Interviewer: How does a small helical protein grip a surface where greasy side chains lie right beside charged ones?

Designer: It has to cover the hydrophobic parts without stranding the charges. Our target is a 4-vinyl reductase 4VR domain-containing protein from the Parcubacteria group. Every structure and outcome here is computed, with no laboratory measurement behind it.

Interviewer: The target sequence is MDLKKEAQNLKKAKGNVRGEGILTDVEYVRLKKGEKGVMLVEKKMNELGCSIKFSEIKSMEWYPVWWDVLKILVIMDLFSWNEKDIFEMANFSPKISFLVKVLVKYFITIKKSFEQSPKYWRQHFDFGELEAYEFSEKEKKMVFRVKNYNIHPVMCTVFAGYFLRIAQFVVKSKKVDIEETKCVYKKDSYHEYVIRWE

The starting minibinder is GKKQKKELLKFIFIEFEKALEYFKKNGLSSDEFADYLDFELDTFKTLYFDDDDDDGIDFLDEIKEIAKYVVKEFDE

Folding the sequences together gives this model.
Amino acid sequence: MDLKKEAQNLKKAKGNVRGEGILTDVEYVRLKKGEKGVMLVEKKMNELGCSIKFSEIKSMEWYPVWWDVLKILVIMDLFSWNEKDIFEMANFSPKISFLVKVLVKYFITIKKSFEQSPKYWRQHFDFGELEAYEFSEKEKKMVFRVKNYNIHPVMCTVFAGYFLRIAQFVVKSKKVDIEETKCVYKKDSYHEYVIRWE
Amino acid sequence: GKKQKKELLKFIFIEFEKALEYFKKNGLSSDEFADYLDFELDTFKTLYFDDDDDDGIDFLDEIKEIAKYVVKEFDE
């Protein structure tokens, strides 16, 4: 992977992400590689022209989205992590699993959670759109579409892992699956994810 | 209702205690824990309460007081 080339391309990206989106991956790295691993990622980011200090990132603040995507690519390169590893990192969400898991499980129907998912997107991104396209209780299926997010192909895997974790939280089933059925990098107009449970 | 609200607040307290234990076990600071709880509460407010829902706002204030208590417990 040519990280210098990737960083130059990513710097052209517009839009912002909430600091929580950055910090949850940093926490995963801390869990898997220790504080030393977190320091290596931060150092590499700075060498590539991203002036970031993870200890100063606040969950509620907005940061350039290219910082978030570059962080993921740096993590992959430094630790030789493949697509499965990035899926698992995106599926890691201890902060979401404690409070939101509790509240959604006990007060919010699965249909309500589906309907509110565009607001959840806006909580994390100030651009692009998550569309709650189709919900079927009978078929045990939800369909989501990500529109106007086209930063890097790695994000297809990241969104799949992330959406699966949220679905696992709200669906209250032991078996939940996700598949990306449309992809901008396969010449579709948007990304589409189908979630099914048992 | 009033009974259901009490049971929810008790359950929220238990889950915040679990989150506190997770943060301590993984070496995270009380500032990081407080920052996490702020985001979680704002996310919940954004997803499930309308701006003009006074009853919802009062309930969120009670949850925030629990969060403040648990954050103080982190440092003890």

How do they meet?

Designer: The binder's first helix lies along target F98, L99, V102, Y106 and F107. Its second runs from target S59 and M60 to Q116 and Y120. Each variant is compared with the template, meaning the best design so far.

Interviewer: What does Q4K/K18E/E40Q do?

Designer: Predicted affinity is about unchanged. Binder position 4 leaves target F107, position 18 loses a faint touch on target F98, and Q40 only grazes target L99, where E40 rests. These contacts seem dispensable or offset by shifts elsewhere. The template stays.

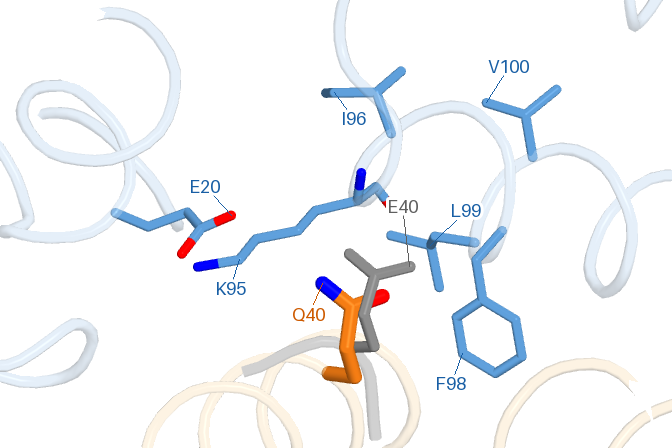
E40Q near target E20, K95 and L99, with the old side chain gray, the new one orange and target residues blue. Each close-up shows one of several predicted models, with close polar atoms joined by dashes; the discussion ignores those that don't recur across predictions.

Interviewer: And N26L/L47V/F59L, with a mutation in each helix?

Designer: The modelled interaction gets stronger. L26 settles against target L31, which the asparagine only brushes, and L59 reaches target F107, where the phenylalanine has no steady contact. V47 keeps the backbone hydrogen bond to target Q116 and still meets K119 and Y120. Added hydrophobic contact may explain the gain, though no single mutation can be credited. This becomes the template.

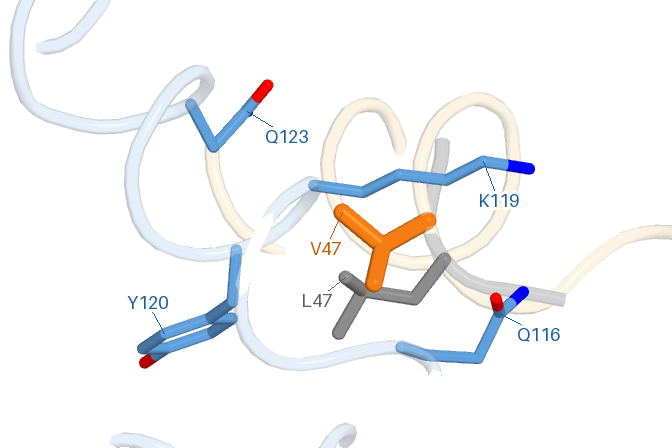
L47V beside target Q116, K119, Y120 and Q123.

Interviewer: How about L28K/D35T/T46L?

Designer: It is predicted to bind far worse, with no reliable placement on the target. In the template, L28 in the binder's loop leans on target E27 and R30, D35 hydrogen-bonds to the side chain and backbone of target S59, and T46 hardly touches anything. Losing the aspartate's bonds is a plausible cause, but the mutations aren't separated.

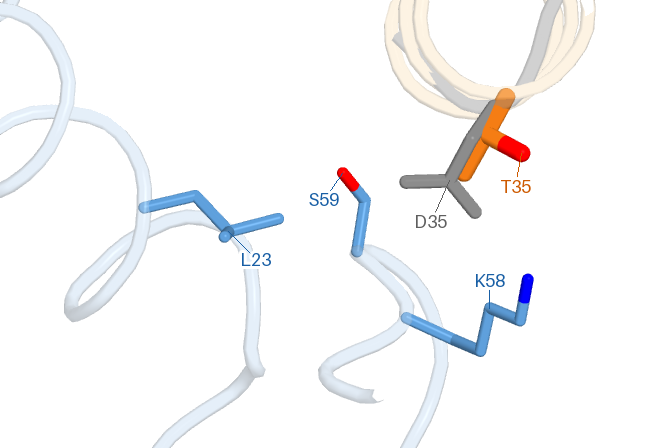
D35T near target L23, K58 and S59, with the variant laid onto the template's pose.

Interviewer: What happens with V47D, in the second helix?

Designer: Predicted affinity falls sharply, and the complex becomes uncertain. Valine lies against target Y120 and K119. A lysine might seem to invite an acid, but this spot probably offers its carbon chain and the tyrosine ring, a poor setting for a carboxylate.

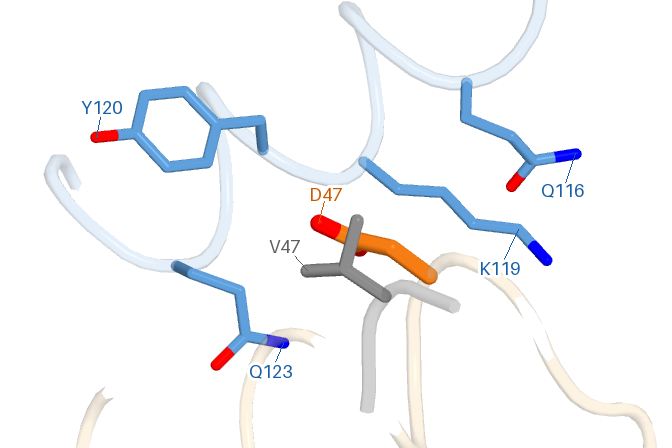
V47D with target Q116, K119, Y120 and Q123.

Interviewer: And V47I?

Designer: The modelled interaction holds level. Isoleucine keeps the backbone bond to target Q116 and the contact with Y120, while trading K119 for Q116 as a packing partner. Nonpolar character seems to matter more than exact shape. V47 stays.

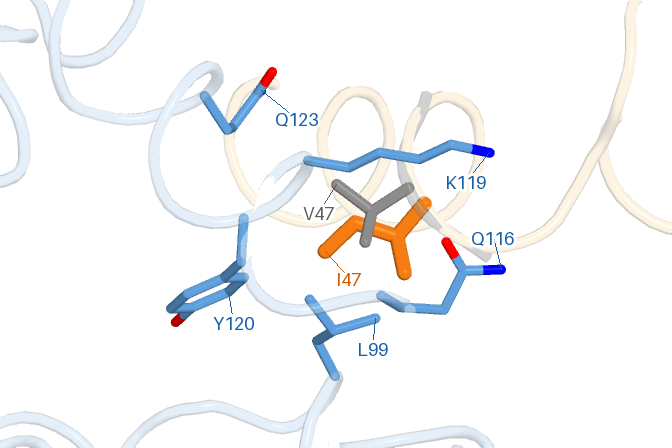
V47I among target Q116, K119 and Y120.

Interviewer: What about Y36R, earlier in that helix?

Designer: That variant is predicted to bind better. The tyrosine hydrogen-bonds to the backbone of target I96. Arginine instead forms a salt bridge with target E27 and lies against E20 and F98. A long, positive side chain plausibly suits this border between acidic and aromatic surface. R36 is carried forward.

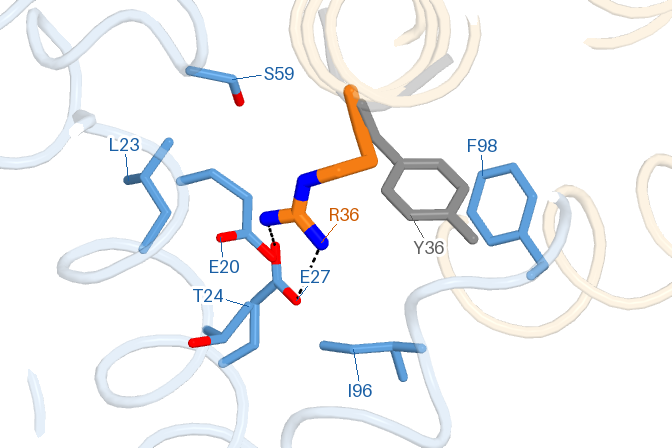
Y36R with target E20, E27, I96 and F98.

Interviewer: What comes of F11E/E32R?

Designer: Predicted affinity rises. In the first helix, F11 gives up target F107, and E11 pairs with target K105 and hydrogen-bonds to Y106. In the second, E32 has no steady partner, whereas R32 bridges to target E20 and E27, touches L23 and hydrogen-bonds to S59. Both new charges complement their surroundings, so either could contribute. The template takes both.

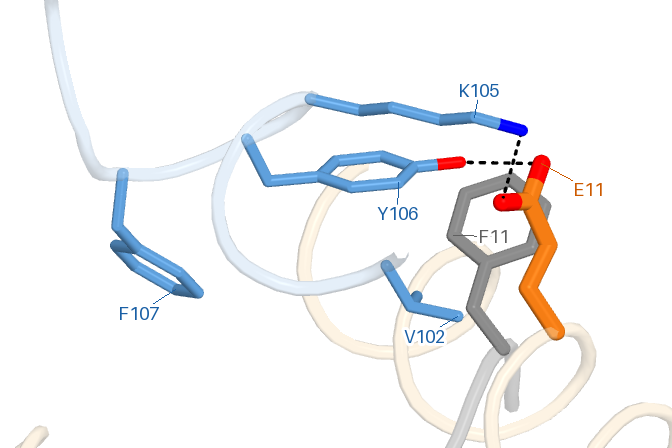
F11E beside target V102, K105, Y106 and F107.

Interviewer: What does F39D do, midway along the second helix?

Designer: The modelled interaction gets much weaker. The phenylalanine nestles among target R18, E20, S59, M60, Q123 and H124. Aspartate gains a salt bridge to R18, but loses Q123 and H124 and sits near the like charge of E20. An ion pair apparently cannot replace a ring filling this pocket.

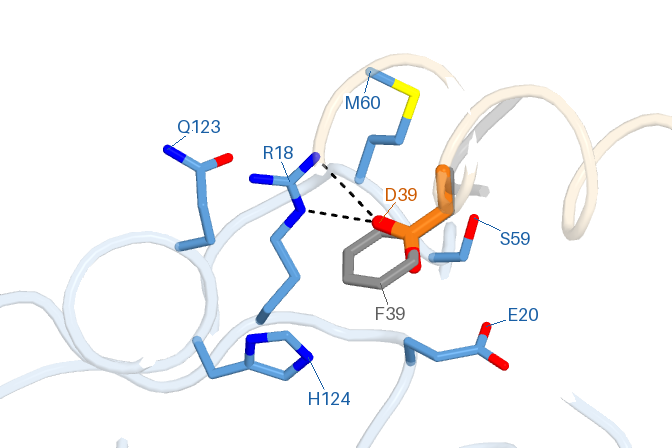
F39D among target R18, E20, S59, M60, Q123 and H124.

Interviewer: And F39A/E40R/I63M?

Designer: Predicted affinity drops steeply, and no dependable pose emerges. Alanine removes the ring from that pocket. Arginine replaces E40, which in this template hydrogen-bonds to target S97 and the backbone of F98 and L99. I63, in the third helix, only skims target L99. The missing ring fits the F39D result, though the other mutations may share the blame.

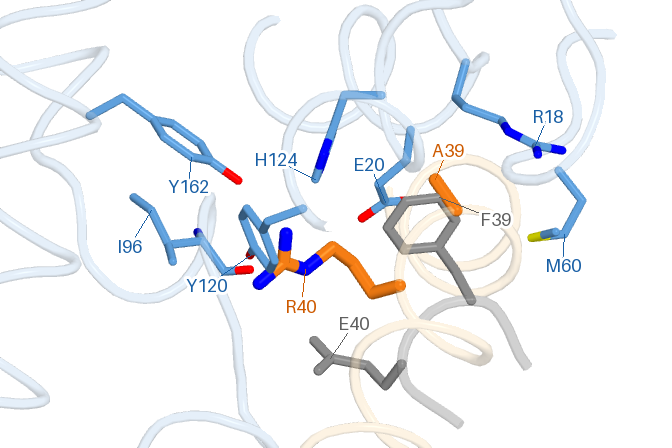
F39A and E40R near target R18, E20, M60 and I96, with the variant laid onto the template's pose.

Interviewer: How does R32P/D35V/Y48Q fare?

Designer: It is predicted to bind much worse, again without a trustworthy pose. The mutations remove R32's salt bridges, D35's hydrogen bonds to target S59, and the Y48 ring that rests on target I108. Proline may also disturb the second helix. Any of these could be responsible.

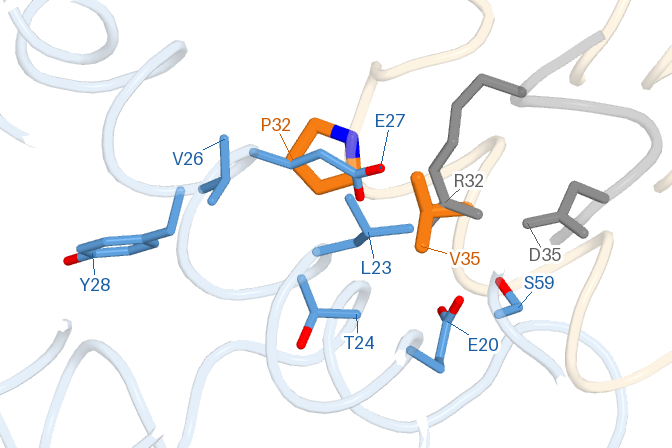
R32P and D35V near target E20, L23, E27 and S59, with the variant laid onto the template's pose.

Interviewer: What about F23Y/R36M?

Designer: The modelled interaction gets weaker. Y23, in the first helix, only grazes target F98, which F23 sits against. Methionine loses the arginine's salt bridge to target E20, its hydrogen bond to the P94 backbone and its contact with F98. That agrees with a preference for positive charge at 36, without isolating it.

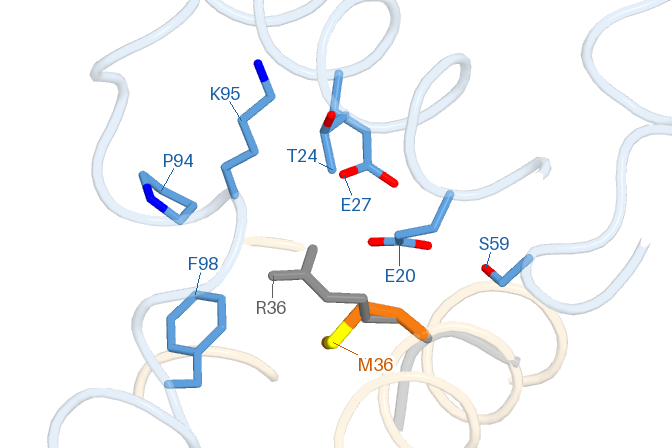
R36M with target E20, E27, P94 and F98.

Interviewer: And I12F, in the first helix?

Designer: Predicted affinity falls. Isoleucine fits against target L99 and V102. The ring keeps L99 but swaps V102 for F98, and binder F16 loses its own contact with L99. The extra bulk probably shifts how the helix sits, so I12 stays.

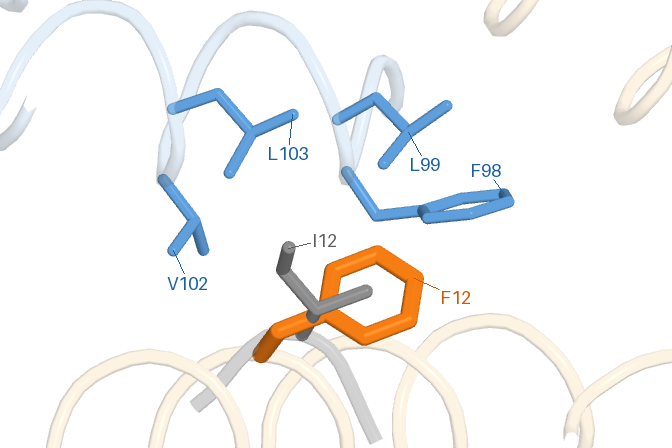
I12F against target F98, L99, V102 and L103.

Interviewer: What is the result of L8A/A19L/Y22F/E40I?

Designer: This one is predicted to bind better. L19 meets target I96, where the alanine touches F98. F22 keeps target F92 and exchanges P94 for L31. I40 gives up the glutamate's hydrogen bonds but stays on target L99. A8 keeps target Y106 and F107 while losing V102 and L103. Better matching of nonpolar surfaces may outweigh the losses, though each mutation's share is unknown. All four enter the template.

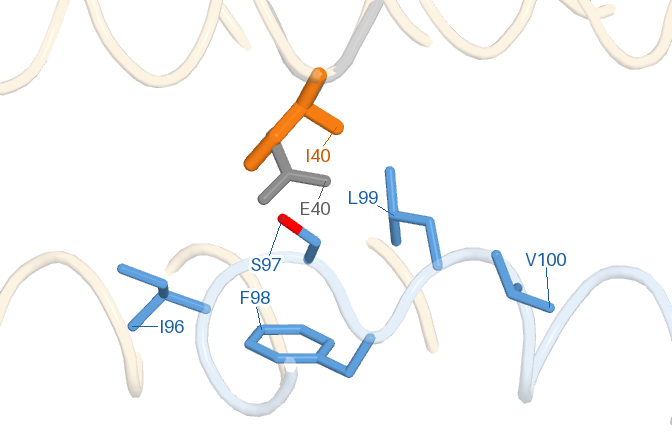
E40I beside target I96, S97, F98, L99 and V100.

Interviewer: What does E7A do, near the start of the first helix?

Designer: Predicted affinity hardly moves. Both residues touch target Y106, so the carboxylate seems to add little. The template keeps E7.

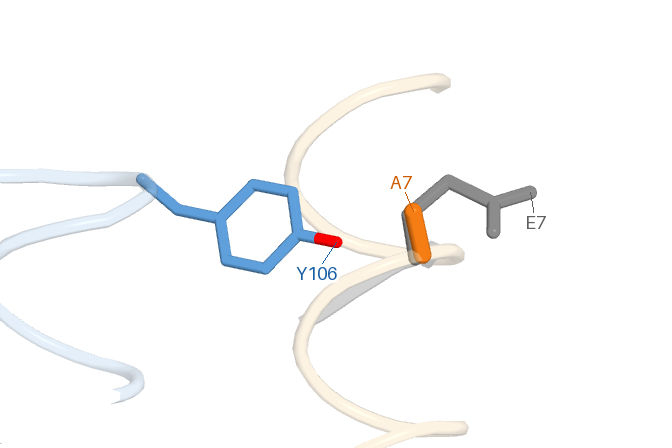
E7A next to target Y106.

Interviewer: And E11R/L26I?

Designer: The modelled interaction is about as strong as before. I26 keeps the leucine's partners, target E27, R30 and L31. R11 loses the salt bridge to target K105 and puts a like charge near it, while touching V102 and Y106. The contacts don't fully explain this tolerance, but that bridge looks dispensable. The template is unchanged.

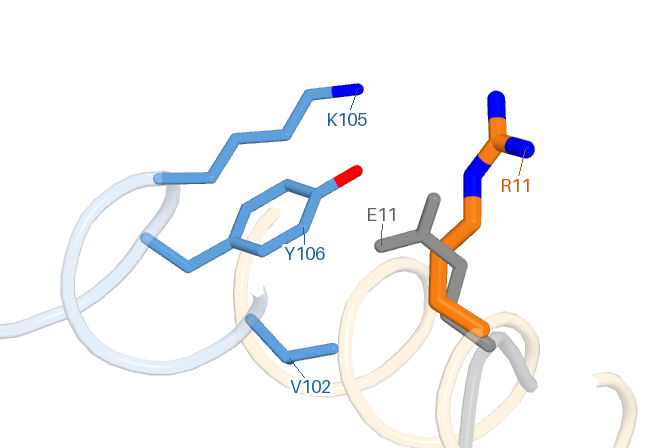
E11R near target V102, K105 and Y106.

Interviewer: How about F39H/I40F/V47Y, all in the second helix?

Designer: Predicted affinity falls a long way. Histidine keeps target E20, S59 and M60 but loses R18, Q123 and H124. F40 adds target F98, and Y47 exchanges target K119 for L103 and Q116. Meanwhile binder Y48 comes off target V100, L103 and I108. A poorly filled pocket and crowding by the new rings are both possible causes.

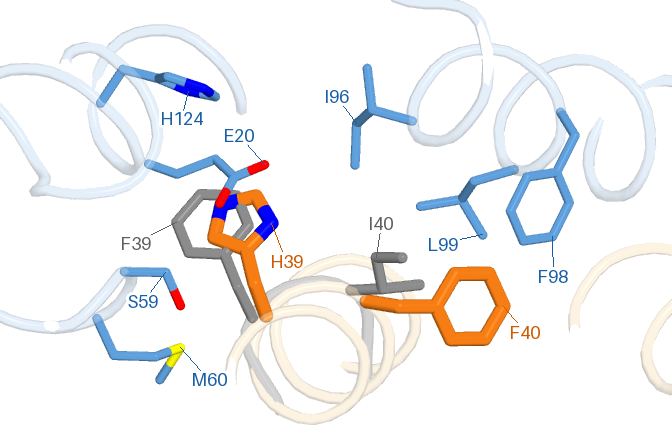
F39H and I40F with target E20, S59, M60, F98, L99 and H124.

Interviewer: What happens with Q4I/S30Q/Y48F?

Designer: It is predicted to bind about equally well. I4 makes fuller contact with target Y106 than the glutamine does, and binder position 30 has no steady partner either way. F48 keeps target V100, L103 and Q116 but loses I108, suggesting that the hydroxyl is optional. None is carried forward.

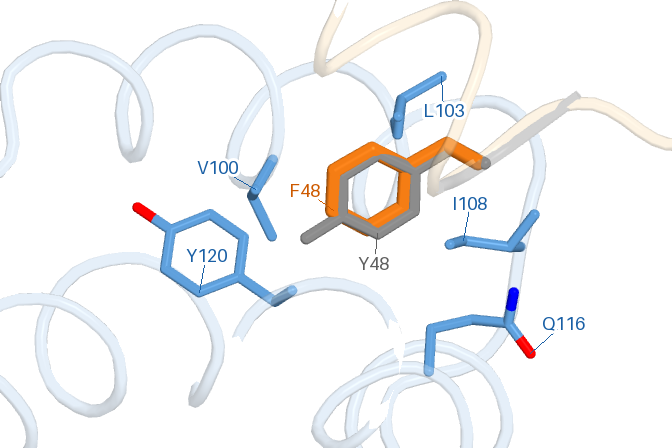
Y48F among target V100, L103, I108, Q116 and Y120.

Interviewer: And E15W, in the first helix?

Designer: The modelled interaction gets weaker. Tryptophan rests on target F98 just as the glutamate does, gaining no new partner, while binder L26 and L28 lose target E27. The large ring may nudge the binder out of position, though the contacts don't settle it. E15 stays.

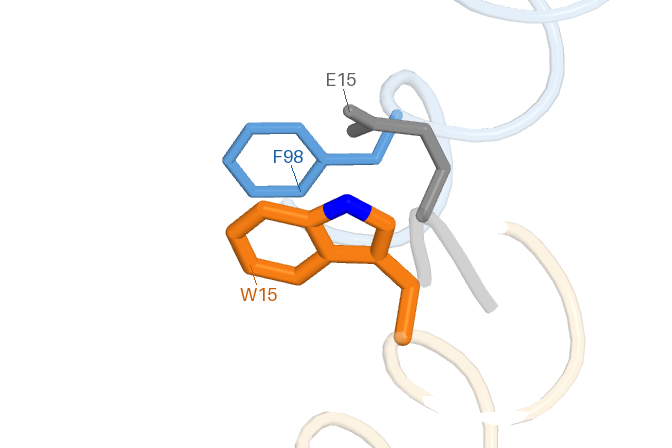
E15W beside target F98.

Interviewer: Which design comes out best overall?

Designer: The template carrying L8A/F11E/A19L/Y22F/N26L/E32R/Y36R/E40I/L47V/F59L. It is predicted to bind far better than the start, with a confidently modelled interface.

Its sequence is GKKQKKEALKEIFIEFEKLLEFFKKLGLSSDRFADRLDFILDTFKTVYFDDDDDDGIDLLDEIKEIAKYVVKEFDE

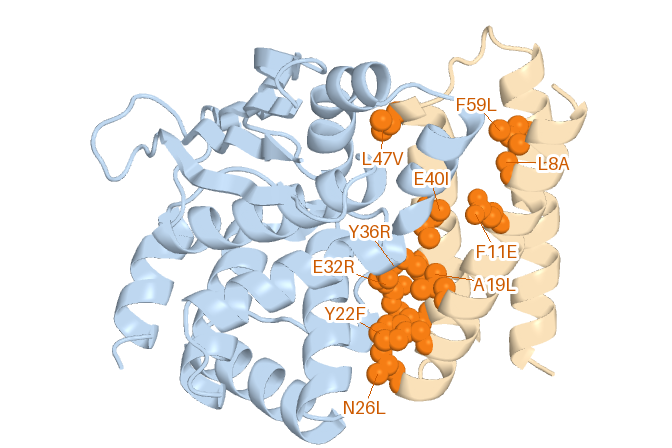
The whole final complex, with the target pale blue, the binder pale orange and side chains that differ from the start as orange spheres.

Interviewer: So what does this target want from a binder?

Designer: The predictions favor a second helix with phenylalanine at 39, in the pocket by target M60 and H124, a compact aliphatic residue at 47 against target Y120, and arginine at 36 facing target E20 and E27. In the first helix, they favor isoleucine over a ring at 12, against target L99 and V102.

With less certainty, because these change only in groups, they favor arginine at 32, aspartate at 35 for target S59, an aromatic ring at 48, and hydrophobic residues at 19, 22, 26, 40 and 59. Binder positions 4, 7 and 11 look tolerant.

They argue against aspartate at 39 or 47, even with a positive target residue nearby, and against added aromatic bulk at 12 or 15.